User: The target is the Enterobacter flagellar basal body P-ring formation chaperone FlgA: MTQVDDVVGMTVKRRIRDRQPITKHQLDMPLLVERGQRVMMVAVQNGVEARTVGEAMKKGRKGETIKVKNQSSGKVVTAVVTERGVVQTVNDSTL

The starting nanobody, numbered sequentially, is: QVQLVESGGGLVQPGGSLRLSCAASRSISDIIWMGWYRQAPGKERESVASHLSGSSPDYADSVKGRFTISRDNAKNTVYLQMNSLKPEDTAVYYCTTWERSPLGRSWGQGTQVTVSS

Co-folded model of the target and the binder:
């Protein structure tokens, strides 16, 4: 396992453990998704990852929640922007 | 899982060009998403470029107009063409891909790019 995997998961917000006010720095997060952009939608349920294509309905920075239209079904779902061009759907059973 | 091996890094002067290659262990025709990330010492890893199959590539603002992501399915290789390089581009560059379900995400080990006089 490379050091790359270890670093990717840590950069978003993890200094909360010492009660420092680090959440204000989310405003400095890069814009990763544009309105109208085709994005990869990732859903994870019970450790199984499913992927499909969607259209972002607004711009989003890393960590922001946006609505995304599933391209094949037309269904609009709520998703978190996780990477450039990638969102992860929000669902109690898929988290 | 597809294995990815990056190459093409090295030392280059400011204003120069490099092309990074990412060789895949099998056909990349089934890869629906590919990306390049970089990490400079002491900094968080950041997305540089991504490409969802069937769409236009997307780039970080800091590299837009200078970098181009591409692929050659016949050679099973993903590329990052880097032009007009700046010292700020110095980093280890990583290739990453997602295949269609269920195979998941793959990462390369990285290749060093150093832009210095």
């Amino acid at each position: 396992m490379t050091q790359v995997d270890d670093v990717v998961g840590m950069t978003v917000k993890r200094r909360i453990r010492d009660r420092q006010p680090i959440t204000k720095h989310q405003l400095d997060m890069p814009l990763l998704v544009e309105r109208g952009q085709r994005v990869m939608m990732v859903a994870v349920q019970n450790g199984v990852e499913a992927r499909t294509v969607g259209e972002a309905m607004k711009k989003g920075r890393k960590g922001e929640t946006i609505k995304v239209k599933n391209q094949s079904s037309g269904k609009v779902v709520t998703a978190v922007v996780t990477e450039r061009g990638v969102v992860q759907t929000v669902n109690d059973s898929t988290l | 899982q597809v294995q990815l091996v990056e190459s093409g890094g090295g030392l280059v002067q400011p204003g120069g060009s490099l092309r990074l290659s990412c060789a895949a262990s099998r056909s990349i025709s089934d890869i629906i998403w590919m990306g390049w990330y970089r990490q400079a010492p002491g900094k968080e890893r950041e997305s540089v470029a991504s490409h969802l199959s069937g769409s236009s590539p997307d780039y970080a603002d800091s590299v837009k107009g200078r970098f181009t992501i591409s692929r050659d399915n016949a050679k099973n290789t993903v590329y990052l063409q880097m032009n007009s390089l700046k010292p700020e581009d110095t980093a280890v560059y990583y290739c990453t891909t997602w295949e269609r379900s269920p195979l998941g995400r793959s990462w390369g080990q990285g290749t060093q790019v150093t832009v210095s006089s």

Advisor: All structures and outcomes here are computed predictions about the binding interface, not measurements.

User: What does S55->V + D58->I do to the nanobody?

Advisor: It ranks far worse than the starting template and cannot be placed reliably. Binder S55 only grazes target R38, but binder D58 hydrogen-bonds to target Q37 and forms a salt bridge with R84. Isoleucine can do neither, which may contribute.

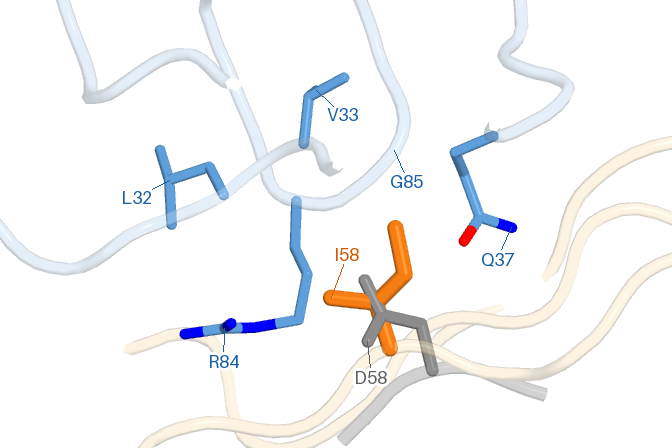
D58->I near target Q37 and R84, with the old side chain gray, the new one orange and target residues blue. Throughout, dashed lines are the polar contacts of just the one model drawn; some don't hold up in repeat predictions, and the text doesn't count them.

User: And D58->Y alone?

Advisor: Predicted binding is much weaker, and the pose is uncertain. A bulky ring may fit poorly beside target Q37 and R84.

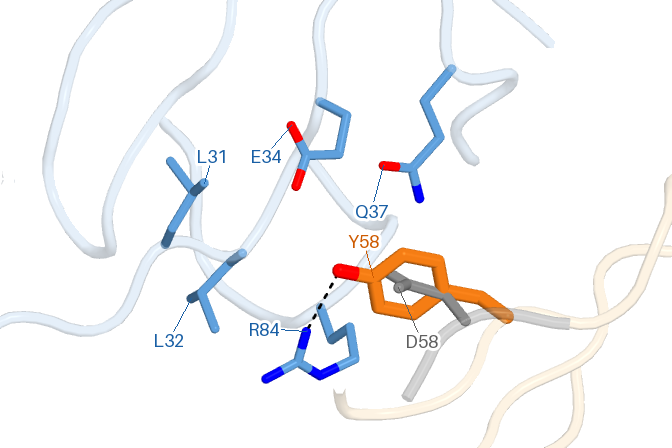
D58->Y beside target E34, Q37 and R84.

User: What about G54->L + Y59->E?

Advisor: This variant ranks worse. In the template, binder G54 and Y59 make backbone hydrogen bonds with target R38 and R84, respectively. New side chains could disturb that CDR2 geometry, though no dependable pose confirms it.

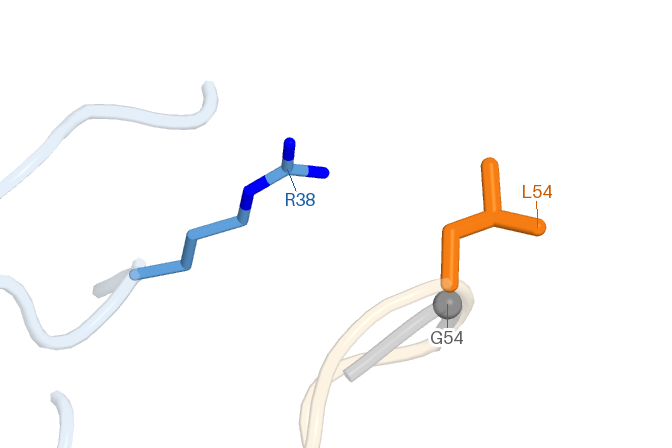
G54->L beside target R38.

User: How does W33->L + L52->D + W98->K fare?

Advisor: It underperforms badly in silico, with no clear placement. The original residues cover a largely hydrophobic target patch including V39, M40, V53 and V86. Removing rings and adding charges probably spoils that cover.

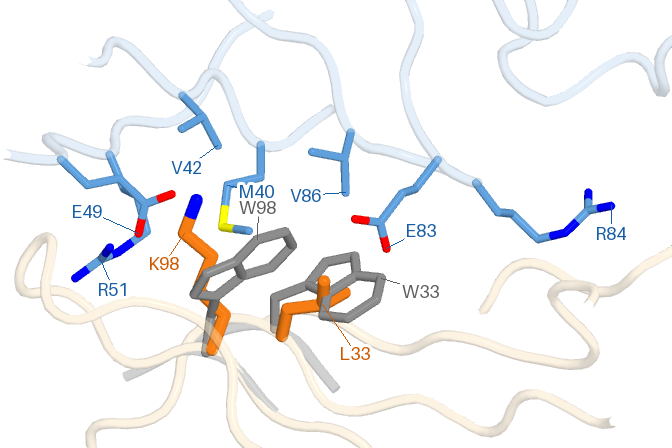
W98->K + W33->L overlaid on the template pose, near target M40, R51 and V86.

User: And W33->V + S55->E + D58->Y?

Advisor: It ranks far worse, and its pose is unresolved. It repeats the unfavorable tyrosine at 58, while valine probably covers less of target M40 and V86 than binder W33 does.

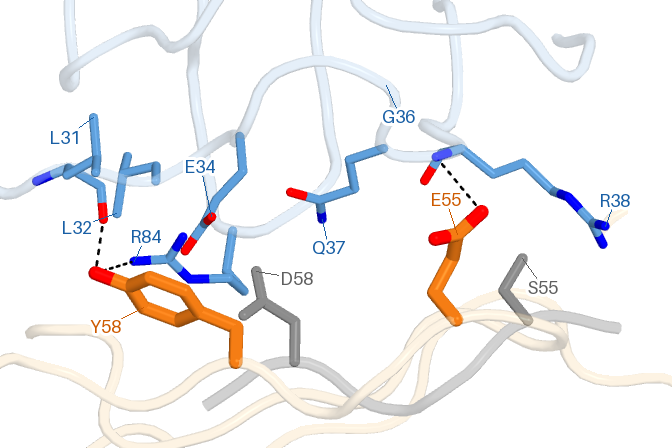
D58->Y + S55->E near target Q37, R38 and R84.

User: What happens with L52->Y + S101->A?

Advisor: Predicted binding is far weaker. Binder L52 nestles against target R38, V39 and V53, whereas binder S101 only brushes target R51. Crowding by tyrosine is plausible, but the variant has no trustworthy pose.

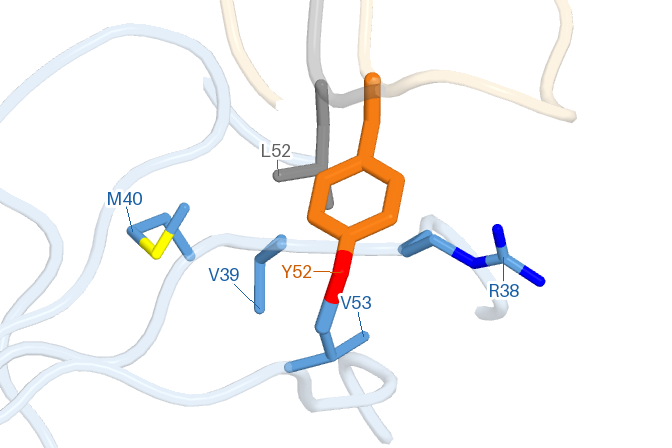
L52->Y among target R38, V39, M40 and V53.

User: And S50->G + L103->I + G104->T?

Advisor: The variant underperforms in silico. Binder S50 skims target R84 and G85, and binder L103 and G104 skim target R51. These faint contacts and an uncertain new pose leave the decline unexplained.

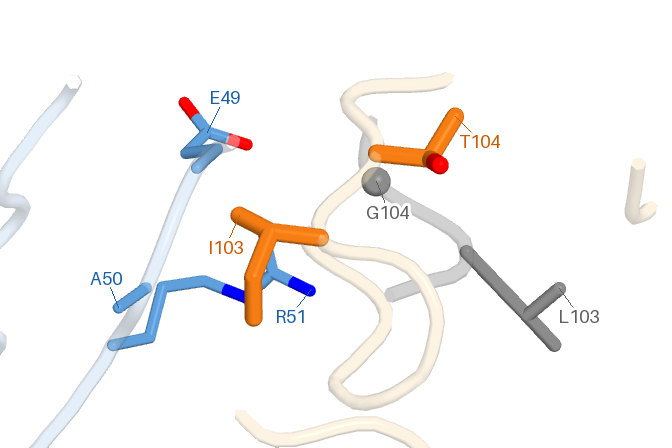
L103->I + G104->T overlaid on the template pose, near target E49, A50 and R51.

User: What about E99->D + R100->E + G104->H?

Advisor: It ranks about the same, so the template stays. Binder positions 99 and 100 lose their backbone hydrogen bonds to target R51, binder W98 leaves target V86, and the histidine finds no steady partner. Binder L103 settles against target E49 and R51, perhaps compensating.

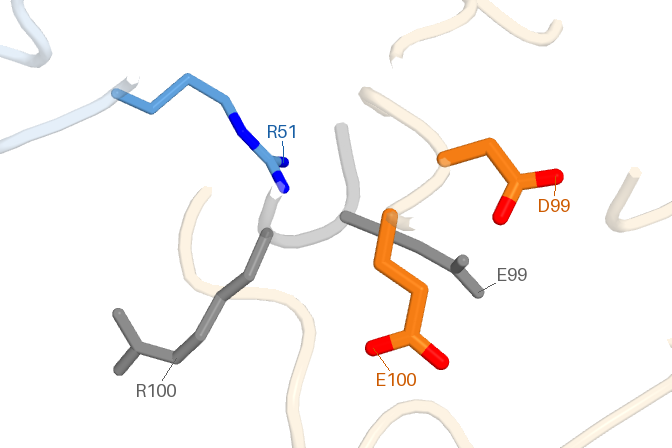
E99->D + R100->E near target R51, with the template overlaid on the variant's pose.

User: How does D58->S + G104->V do?

Advisor: It ranks better and becomes the template. Binder S58 still rests against target R84 but gives up the salt bridge and the bond to target Q37, while binder V104 makes no lasting contact. Elsewhere, binder W33 gains a hydrogen bond to the target's R84 backbone, binder L52 reaches target M40, and binder K64 forms a salt bridge with target E34, although binder W98 leaves target R51 and V86. A small serine may let the nanobody settle differently, but neither substitution is isolated.

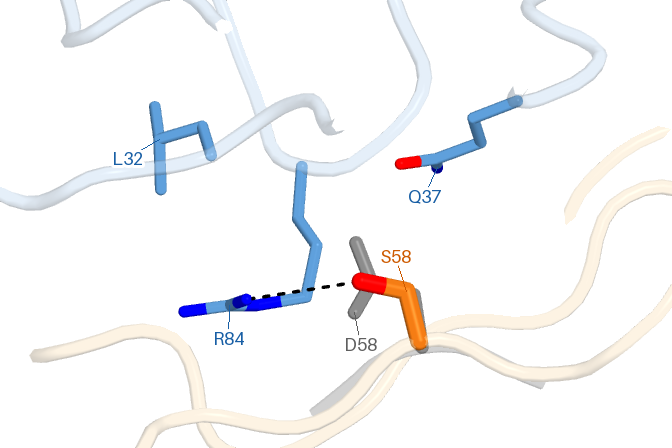
D58->S beside target L32, Q37 and R84.

User: And E99->W?

Advisor: Predicted binding is stronger, so the substitution is kept. Neither residue at 99 touches the target steadily. Binder W98 regains contact with target R51 as binder R100 loses its backbone bond there, suggesting an indirect effect on CDR3 shape.

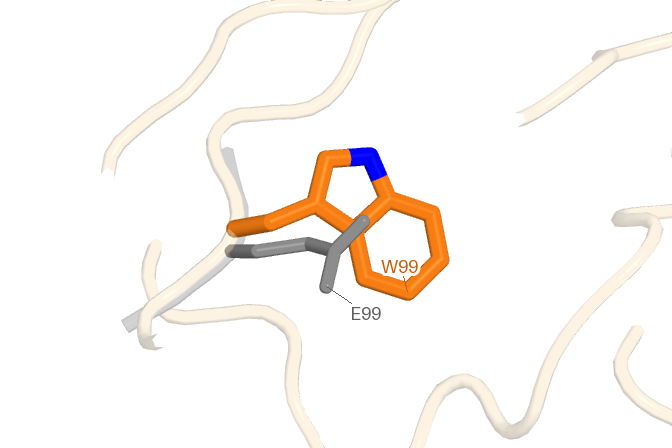
E99->W, with no target residue close enough to draw.

User: What about I32->E + S58->D?

Advisor: This pair ranks worse than the template. Binder E32 adds a salt bridge to target R51, binder W99 makes a backbone bond there, and binder D58 recovers its bonds to target Q37 and R84. However, binder K64 loses its bridge to target E34. That loss, or the cost of burying charges, may outweigh the gains.

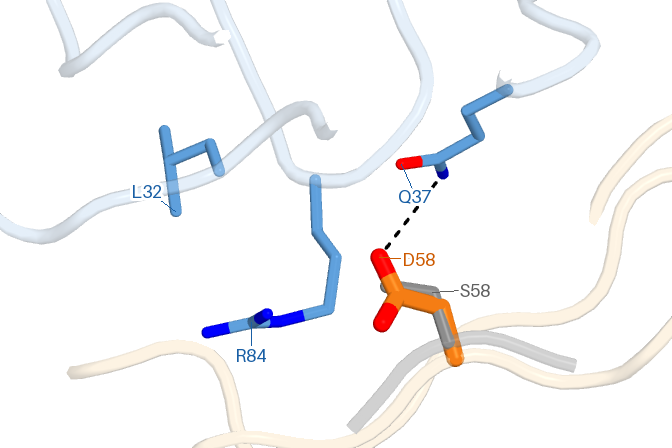
S58->D beside target L32, Q37 and R84.

User: How does W98->Y + L103->F fare?

Advisor: It outperforms the template in silico and replaces it. Binder Y98 stays on target M40, trading contact with R51 for a hydrogen bond to target E83. Binder F103 spreads across target M40, V42, E49 and R51, where leucine meets only R51, and binder R100 recovers its backbone bond. The flat phenyl ring plausibly suits this strand surface, though either substitution could contribute.

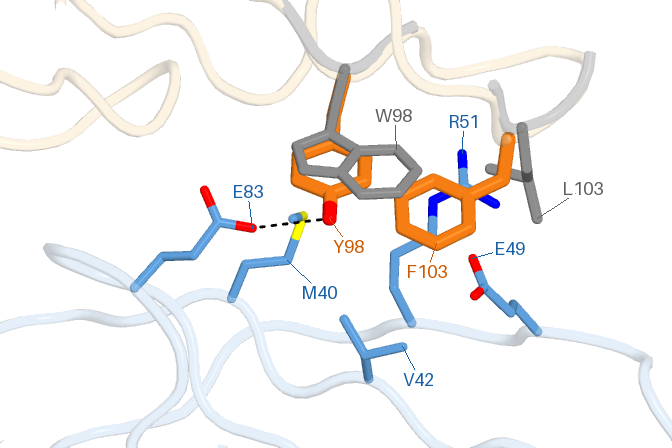
L103->F + W98->Y near target M40, V42, E49, R51 and E83.

User: And S50->V + Y59->W?

Advisor: Predicted binding is much weaker, without a reliable pose. In this template, binder S50 hydrogen-bonds to the backbone of target R84, and the backbone of binder Y59 bonds to the same arginine. Losing the serine hydroxyl or adding bulk could disrupt this arrangement.

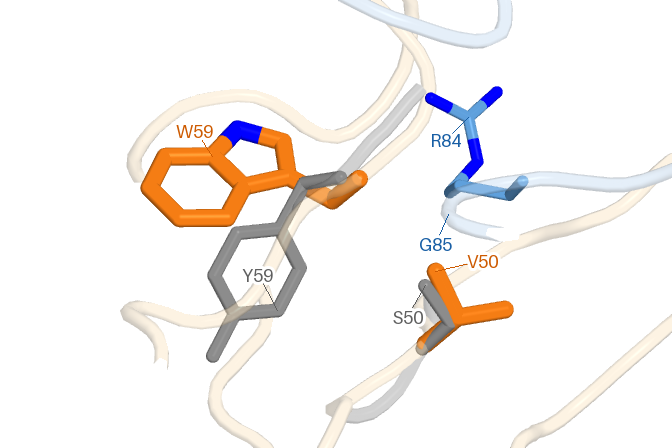
Y59->W + S50->V overlaid on the template pose, near target R84 and G85.

User: What about I32->E + S55->W + Y98->W?

Advisor: The variant ranks better, and all three substitutions carry forward. Binder E32 keeps contact with target M40 and adds a salt bridge to R51. Binder W55 extends from target R38 to V53 and Q71, while binder W98 stays on target M40 without the bond to E83. Wider coverage and charge pairing may together outweigh that loss.

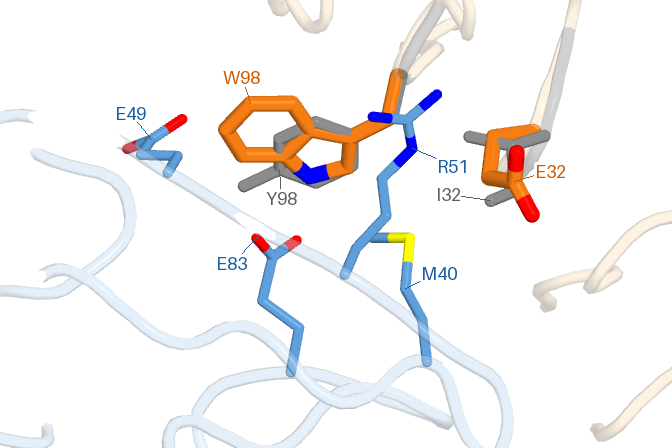
Y98->W + I32->E near target M40, R51 and E83, with the template overlaid on the variant's pose.

User: And W33->F + W55->N?

Advisor: It underperforms by a wide margin in silico. Binder F33 still covers target M40 and V86 but lacks the indole NH to bond with the R84 backbone. Binder N55 reaches only target R38. Binder E32 also leaves target M40, and binder R100 loses its backbone bond. Either tryptophan, or both, may matter.

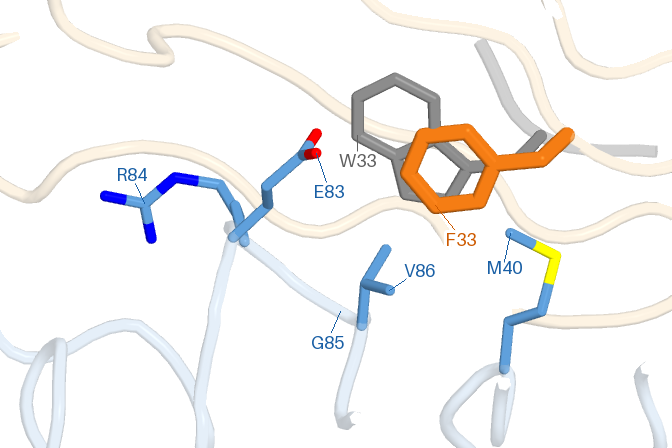
W33->F near target M40, R84 and V86.

User: What does W55->D + S58->D do?

Advisor: It ranks far worse. The aspartates form salt bridges with target R38 and R84, respectively, but position 55 abandons target V53 and Q71, and binder K64 again loses target E34. The new charge pairs apparently cannot replace those contacts.

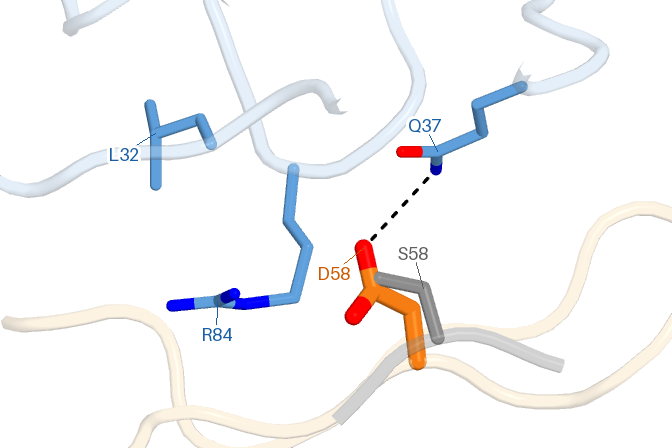
S58->D near target L32, Q37 and R84.

User: Which design is best overall?

Advisor: The one carrying I32->E + S55->W + D58->S + E99->W + L103->F + G104->V ranks far better than the start, with a confidently predicted interface: QVQLVESGGGLVQPGGSLRLSCAASRSISDIEWMGWYRQAPGKERESVASHLSGWSPSYADSVKGRFTISRDNAKNTVYLQMNSLKPEDTAVYYCTTWWRSPFVRSWGQGTQVTVSS

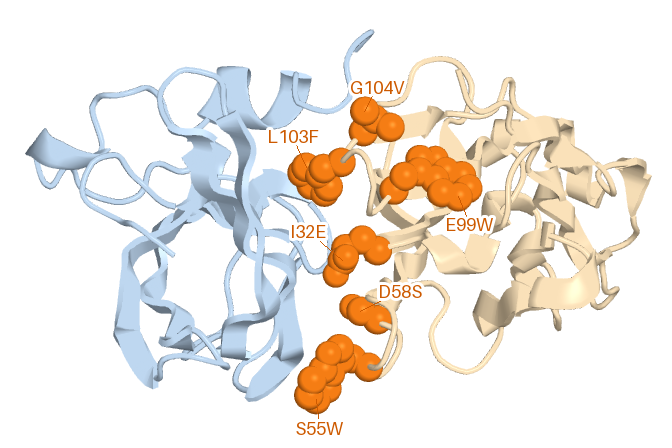
The final complex, with the target pale blue, the binder pale orange and side chains that differ from the start as orange spheres.

User: What does this target want from a binder?

Advisor: The predictions favor broad hydrophobic cover around target M40, supplied by binder W33, L52, F103 and an aromatic residue at 98, with W55 extending it toward target V53 and Q71. Around target R84, they favor small polar serines at binder 47, 50 and 58, plus hydrogen bonds from the W33 indole and Y59 backbone. Binder E32, K64 and R105 pair with the opposite charges of target R51, E34 and E83, respectively, and binder Y37 also bonds to target E83. Binder W99 seems to help indirectly.

They disfavor tyrosine at binder 58. Less certainly, since these substitutions come in combinations, they also disfavor isoleucine or a restored aspartate there, replacing L52, S50 or Y59, and shrinking W33 or W55, even in exchange for a salt bridge.